The surface covered on this bacterial hotdog fold thioesterase is made of two pieces: a loop and short helix near the N-terminus, and the end of a later helix with the loop that follows it. A 93-residue minibinder lays two helices across this patch.

Target sequence: MIWKYPPNLDAINTIRQGTAVDHLGIQFTAIGDDWLEATMPVDHRTKQPAGILHGGATALLAETIGSVASVLVVDWPQQQPVGIELNISHLRSVSEGVVTGRAQVIRIGRRTHVWDIRVRDEDNRLIAVARLTMAIIS

Starting binder sequence: QSSLPLILGFIEMALMRIPREEPSLGRAIRRYEAARASGDAAAEARYKALADSIRKTIESVKKSIEILIKLARILAEEDERDARERRRRGEDQ

Computed backbone of the complex, before any changes:
Amino acid sequence: MIWKYPPNLDAINTIRQGTAVDHLGIQFTAIGDDWLEATMPVDHRTKQPAGILHGGATALLAETIGSVASVLVVDWPQQQPVGIELNISHLRSVSEGVVTGRAQVIRIGRRTHVWDIRVRDEDNRLIAVARLTMAIIS
Amino acid sequence: QSSLPLILGFIEMALMRIPREEPSLGRAIRRYEAARASGDAAAEARYKALADSIRKTIESVKKSIEILIKLARILAEEDERDARERRRRGEDQ
């Protein structure tokens, strides 16, 4: 696995309490050897005025998962990941339910991490794809 | 190998956040009081809401610290127990 220490989802979710991430209902739910998942509800907190999931909320979900994944890889806080670029394409509208994002590693370099983030609805349809680049500051 | 170093890092980060929030709370409270004294109802409501939000943030961070400390203690006790059992169980040394 790519993680510096054994992952602990309870701790990851606990430290996010009282943040924008927590306010939007984002929860980290699963982790594998080289990927991290979180969910986000589609409701009044995350919808735009037309009643569909706001693309900005989806972008926040994608950046959050990739940023946390990088924190779990490095010797934090001695090494500190900082997001420097997020590219996202919104592929489908969603008006209800829960969406799931998965960050999958593309590259772990000494000074940069690159993540592929896929966001899906409850029917496993792809609603967004993103690439996140993290700079590693020490 | 345990999650303990990660948990300790999270506690440190949360402890550093509280002093960053407290001056903002003080400013919001003073602006709330000034708005109330001047009869500016819109500003009064705005700064009351801001102060309440910052207060909730500080309390949430404190609760997270308490939870993480309890978790860190449990993990530290488990690590010590496991290390003692490895030494007892037949280290070739």
């Amino acid at each position: 696995m790519i993680w510096k220490y054994p992952p602990n989802l309870d701790a990851i979710n606990t430290i996010r309490q009282g943040t924008a991430v927590d306010h939007l209902g984002i929860q980290f739910t699963a982790i594998g050897d080289d990927w991290l998942e979180a969910t986000m509800p589609v409701d009044h907190r995350t919808k735009q005025p037309a009643g569909i999931l706001h693309g900005g909320a989806t972008a926040l979900l994608a950046e959050t998962i990739g940023s946390v994944a990088s924190v779990l890889v490095v010797d934090w806080p001695q090494q500190q990941p900082v997001g420097i670029e997020l590219n996202i394409s919104h592929l489908r509208s969603v008006s209800e339910g829960v969406v799931t994002g998965r960050a999958q590693v593309i590259r772990i370099g000494r000074r940069t991490h690159v993540w592929d983030i896929r966001v899906r609805d409850e029917d496993n349809r792809l609603i967004a794809v993103a690439r996140l680049t993290m700079a590693i500051i020490s | 190998q345990s999650s303990l170093p990660l948990i300790l890092g999270f506690i440190e980060m949360a402890l550093m956040r509280i002093p960053r929030e407290e001056p903002s709370l003080g400013r919001a409270i003073r602006r709330y009081e000034a708005a109330r004294a001047s009869g500016d109802a819109a500003a009064e409501a705005r700064y009351k809401a801001l102060a309440d939000s910052i207060r909730k943030t500080i309390e949430s961070v404190k609760k997270s610290i308490e939870i993480l400390i309890k978790l860190a203690r449990i993990l530290a006790e488990e690590d010590e127990r496991d290390a003692r059992e490895r030494r007892r169980r037949g280290e070739d040394q």

At the start, binder Q1 rests on target P6, and binder S3 hydrogen bonds to that proline's backbone. Along the binder's first helix, P5 meets target Y5, L6 meets target Y5 and L72, F10 lies on target A11, I12 and I15, and M13 reaches target I15 and W76. On the second helix, S64, I67 and L68 gather around target T14, with L68 also covering target A11.

Nothing here is measured: the structures and the effects on binding are all computed. Each mutant is made from the best design so far and compared with it, and every mutation is in the binder.

In our computational screen, L6I is predicted to weaken binding greatly. The original leucine sits against target Y5 and L72, whereas the isoleucine mutant has no reliable placement on the target. The two side chains are equal in size and similarly hydrophobic, so shape is the likely cause: isoleucine branches next to the backbone, which changes its reach and suits a helix less well.

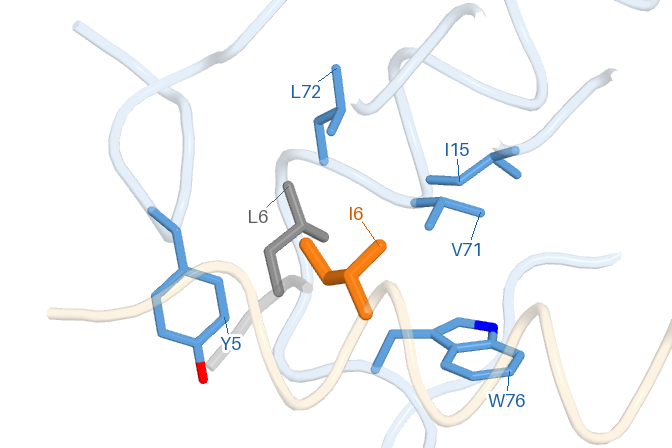
L6I is shown with target Y5, L72 and W76, the old side chain in gray, the new one in orange and the target's residues in blue. Here and below, any dashes link polar atoms that lie close in one sampled model; a bond that most other predictions lack is treated as absent in the text.

The pair L6A and I67W sharply weakens predicted binding. Alanine removes most of the side chain that meets target Y5 and L72, while tryptophan puts a large ring system where isoleucine touches target T14. The model cannot settle on a bound arrangement, and a gap at one site or crowding at the other could be responsible.

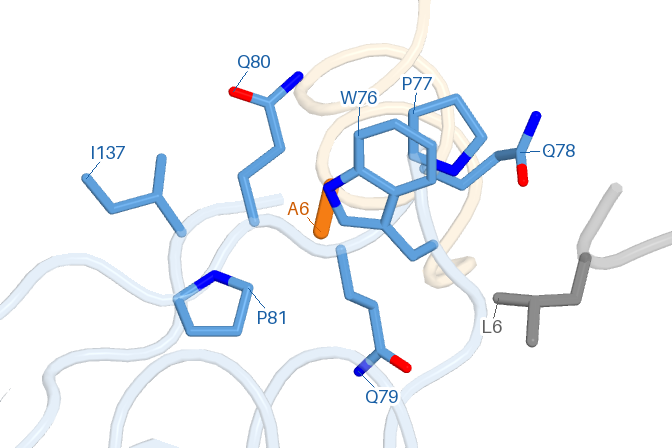
L6A is overlaid on the earlier design's pose, with target W76, P77 and Q78 among the residues drawn.

We try E12P with E59K, and binding drops steeply, according to the model. Binder E12 only grazes target P77, and binder E59 has no lasting contact with the target, so lost contacts hardly explain why the complex becomes uncertain. Proline lacks the amide hydrogen that a helix needs and may distort the first helix, though the charge reversal could also contribute.

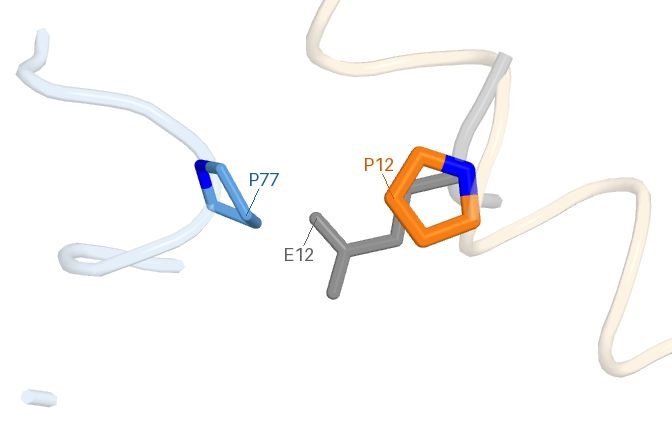
E12P is superimposed on the earlier design's pose beside target P77.

With S3W and R17S in place, the target is predicted to be engaged far less well than by the best design so far. The small serine that bonds to the backbone of target P6 becomes bulky, and the arginine that skims target G18 and T19 is cut short. No dependable complex emerges, and the two effects cannot be separated.

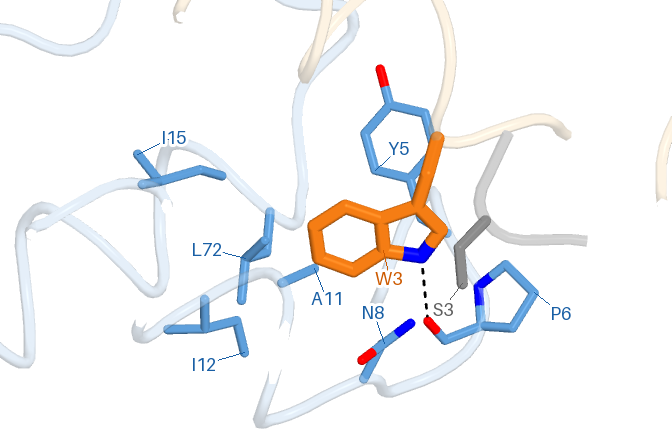
S3W is shown with target Y5, P6 and N8.

For predicted binding, S3L together with L68H is very harmful. Leucine has no hydroxyl to offer the backbone of target P6, and histidine brings a polar ring to the spot where binder L68 covers target A11 and T14. Either mismatch might explain why the binder's position is no longer well defined.

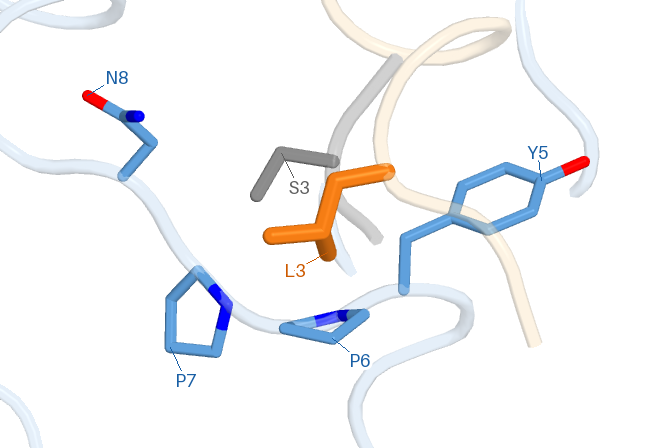
S3L is laid over the earlier design's pose, next to target Y5, P6, P7 and N8.

The screen predicts that G9Q with S64A strengthens binding greatly. Glycine scarcely reaches target W76, but glutamine is long enough to lie against it. Alanine gives up the serine's hydrogen bond to the backbone of target T14 while staying in contact with that residue, and binder S3 gains a bond to the backbone of target P7.

Both new residues favor a helix more than those they replace, so steadier helices may add to the better coverage of the tryptophan. Neither mutation can be credited alone, and both are carried forward.

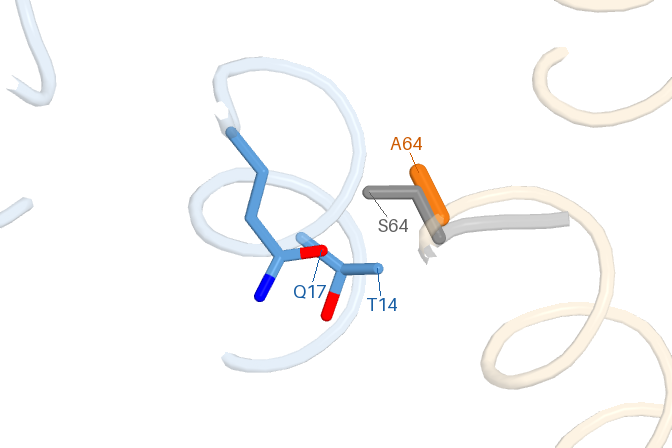
S64A is shown with target T14 and Q17.

L68A in this updated binder severely weakens modelled binding. Leucine spans target A11 and T14, both of which offer methyl groups to a nonpolar partner. With alanine the binder has no convincing position, which suggests that the leucine's reach helps seat the second helix.

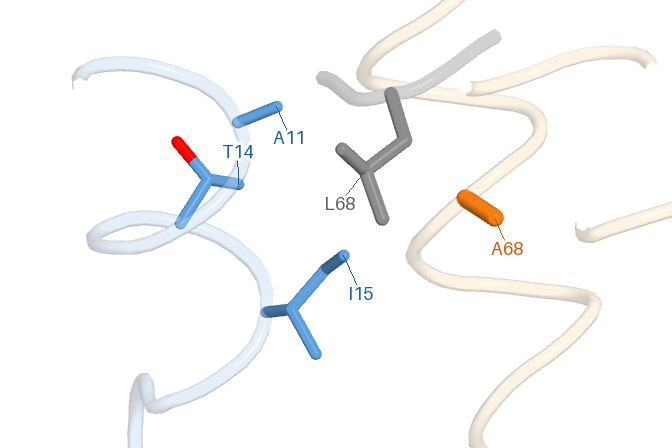
L68A is shown with target A11, T14 and I15.

We try S2V, and computed binding falls a long way. Binder S2 lies in the loop before the first helix and only brushes target P6, yet the mutant cannot be placed with confidence. The contacts do not explain so large an effect.

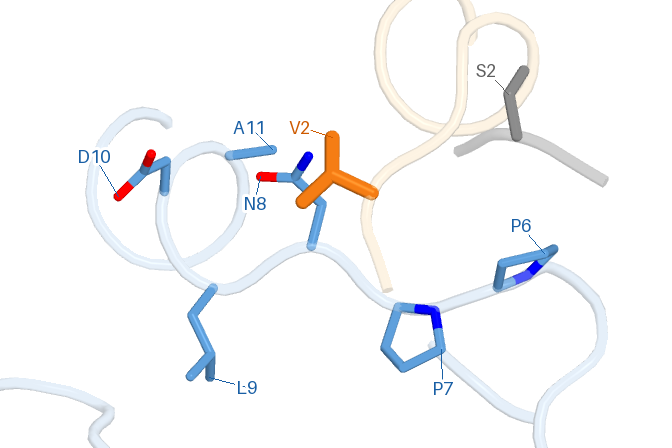
S2V is overlaid on the earlier design's pose, with target P6, P7 and N8.

Carrying A14F and R17Y, the binder is expected to engage the target much more poorly than the best design so far. Binder A14 makes only glancing contact with target I15, as binder R17 does with target T19. Two aromatic rings a helical turn apart may be hard to fit along this edge, but there is no trustworthy bound structure in which to check.

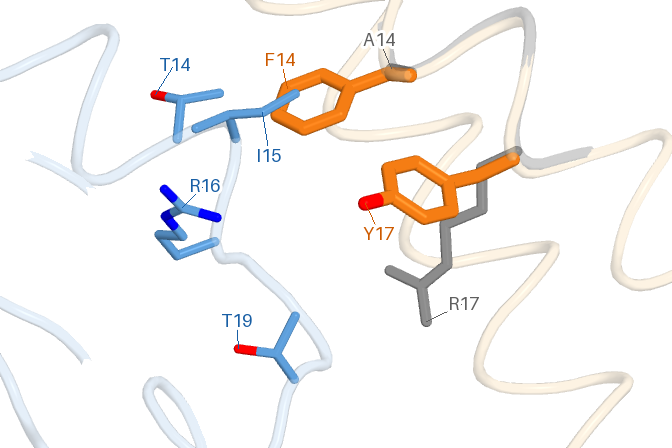
R17Y and A14F are superimposed on the earlier design's pose, with target T14, I15, R16 and T19.

For binding to the target, S3Y with L71H is predicted to be highly damaging. Binder S3 now bonds to the backbone of target P6 and P7 and touches target N8, a close fit that tyrosine is unlikely to reproduce with its distant hydroxyl. Histidine, meanwhile, replaces a leucine resting on nonpolar target A11. The binding mode becomes unclear, and either change could be the cause.

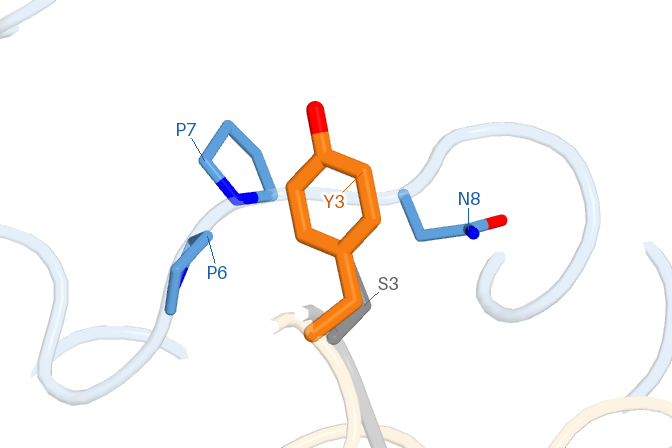
S3Y is shown with target P6, P7 and N8.

In the screen, L68Y is predicted to make binding much weaker. The leucine's contact with target A11 and T14 gives way to an unresolved complex. Since both the smaller alanine and the larger tyrosine fare badly, this site appears to need a particular size and shape.

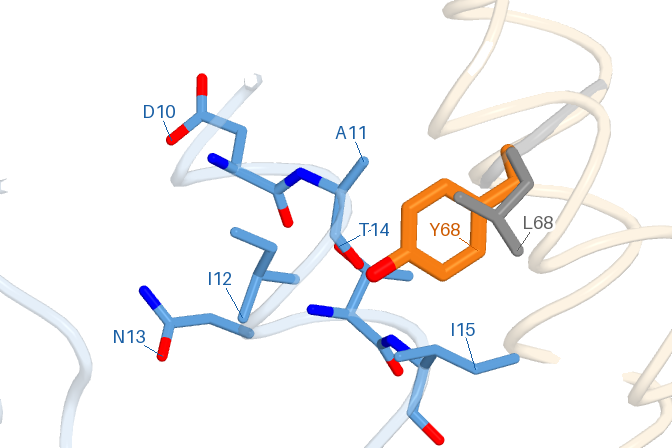
L68Y is laid over the earlier design's pose, with target A11, T14 and I15.

The combination of A14F and A64Q strongly reduces predicted binding. Here the complex stays well defined: phenylalanine lies against target I15, and glutamine trades the alanine's packing on target T14 for contact with target Q17 and hydrogen bonds to the backbone of both. These added contacts do not account for the loss. Perhaps the larger residues cost more in crowding or in shedding water than they return.

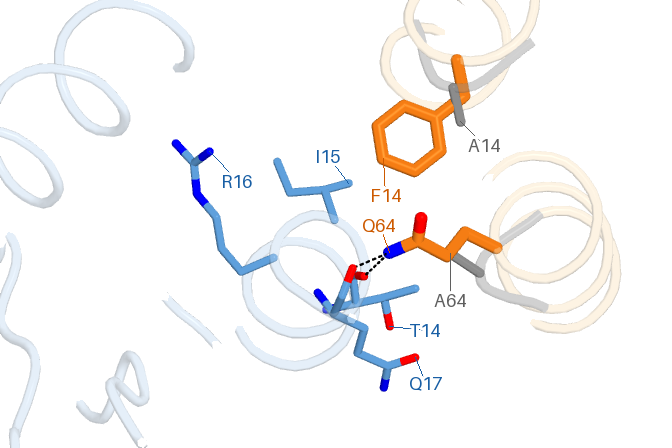
A64Q and A14F are shown with target T14, I15, R16 and Q17.

We try L6W with Q9W, and binding drops heavily in the model. Before the change, binder L6 fits among target Y5, P7 and L72, and binder Q9 lies on target W76. Afterward no clear docking arrangement remains, possibly because two indole rings are too much bulk for this face of the first helix.

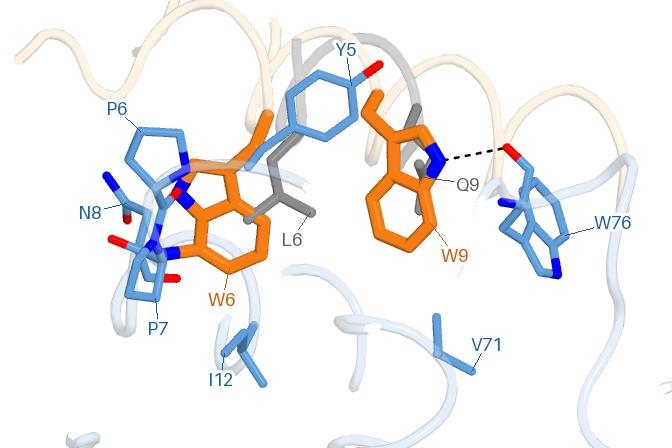
L6W and Q9W are shown with target Y5, P7 and W76.

With S2I and M13F in place, modelled engagement is far poorer than for the best design so far. Isoleucine replaces a serine at the fringe of target P6, and a rigid ring replaces the flexible methionine on target W76. The binder's placement is again doubtful. Valine alone at position 2 has a similar effect, so this result does not show that phenylalanine is unwelcome at position 13.

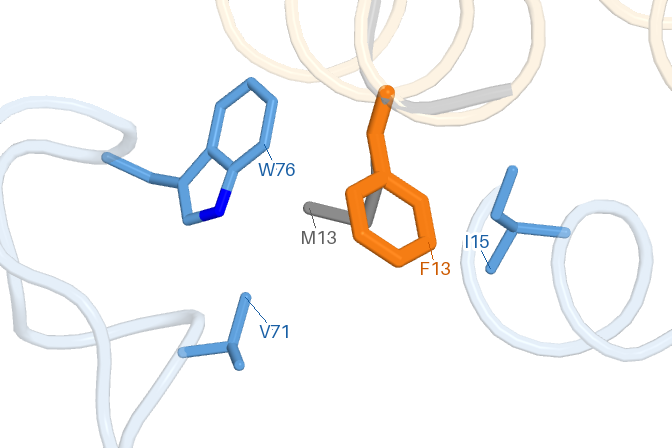
M13F is overlaid on the earlier design's pose, with target I15, V71 and W76.

For computed binding, L6Y is harmful. Tyrosine keeps the leucine's contacts with target Y5, P7 and L72, adds target P6, and hydrogen bonds to the backbone of target K4, Y5 and L72. However, binder S3 loses its bond to target P7, and binder I7 loses contact with target N8. The ring seems to be accommodated at its neighbors' expense, although the penalty is milder than the one seen with isoleucine.

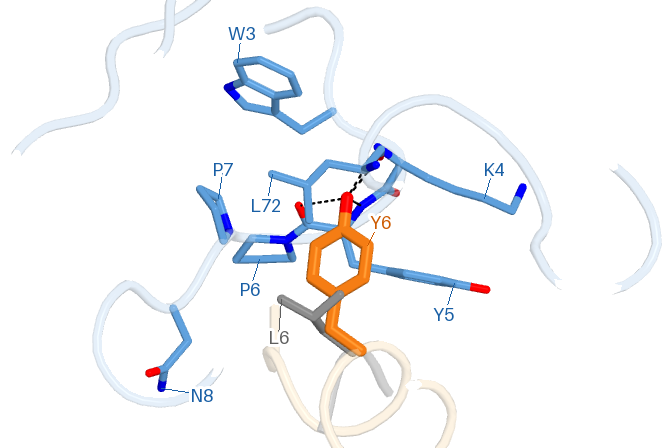
L6Y is shown with target K4, Y5, P6, P7 and L72.

Our screen predicts that L75Q strengthens binding. Leucine and glutamine alike make only marginal contact with target N8 from this second-helix position, and the differences appear elsewhere. Binder R17 gains a hydrogen bond to the backbone of target G18 and binder L71 gains contact with target D10, while binder I7 leaves target N8.

A polar residue may suit the rim of the interface and let the binder settle a little differently, but the local contacts do not establish that. L75Q is carried forward with G9Q and S64A.

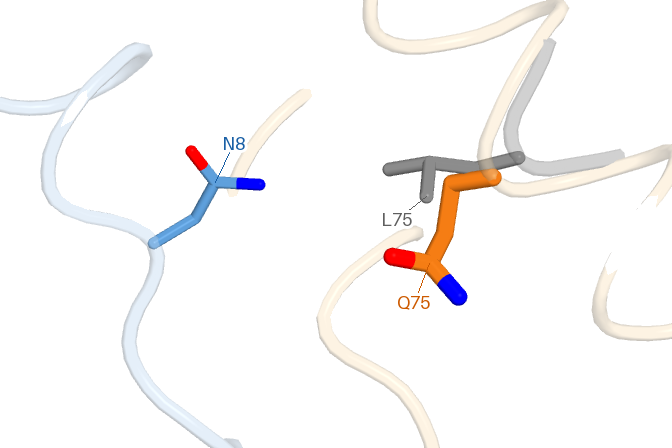
L75Q is shown with target N8.

A64H and L71Y in the binder greatly weaken predicted binding. Histidine still touches target T14 and Q17 and adds a hydrogen bond to the latter, while tyrosine keeps the leucine's contacts with target D10 and A11. On the other helix, binder Q9 loses a bond to the backbone of target W76, and binder R17 loses its bonds to the backbone of target Q17 and G18. Extra bulk under the second helix may be shifting the first.

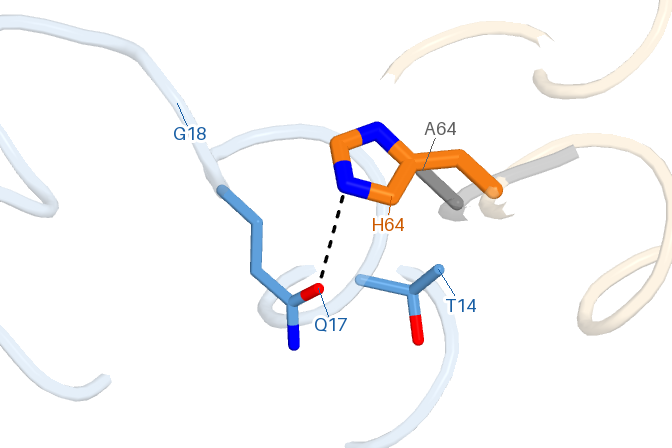
A64H is shown with target T14, Q17 and G18.

We try L68M, and binding drops, according to the model. Methionine keeps target T14 but exchanges target A11 for target I15, and binder R17 loses its bond to the backbone of target Q17. A flexible nonpolar chain of similar size appears to be a closer substitute than alanine or tyrosine, yet it still falls short of the branched leucine.

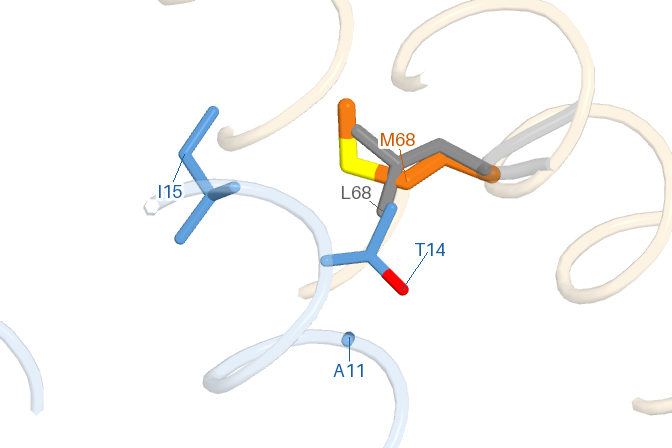
L68M is shown with target A11, T14 and I15.

The best design overall carries G9Q, S64A and L75Q. It is predicted to bind far better than the starting design, and its interface is modelled with confidence.

Final binder sequence: QSSLPLILQFIEMALMRIPREEPSLGRAIRRYEAARASGDAAAEARYKALADSIRKTIESVKKAIEILIKLARIQAEEDERDARERRRRGEDQ

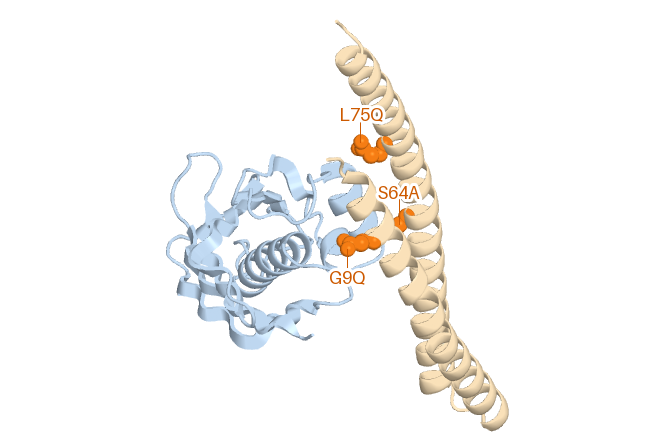
The whole final complex is shown with the target in pale blue, the binder in pale orange and the side chains that differ from the start as orange spheres.

On this target, the predictions favor a closely fitted nonpolar center. The clearest preferences are leucine at binder position 6, against target Y5, P7 and L72, and leucine at binder position 68, against target A11 and T14. Binder P5, F10, M13, I67 and L71 extend that surface, though none is varied alone.

Around the center, the favored design has glutamine at binder position 9, which bonds to the backbone of target W76 and joins binder E12, M13 and M16 in covering that residue. It has a small alanine at position 64 beside target T14, a polar glutamine at position 75 on the rim, and an arginine at position 17 that reaches the backbone of target Q17 and G18. It also keeps the small serines at binder positions 2 and 3.

The predictions argue against reshaping either central leucine or putting a branched nonpolar residue at position 2. Less directly, because the evidence comes from paired mutations, they disfavor proline in the middle of the first helix and bulky residues at binder positions 3, 14 and 64. Above all, they discourage gaining contacts at one position while disturbing those that hold the rest of the binder in place.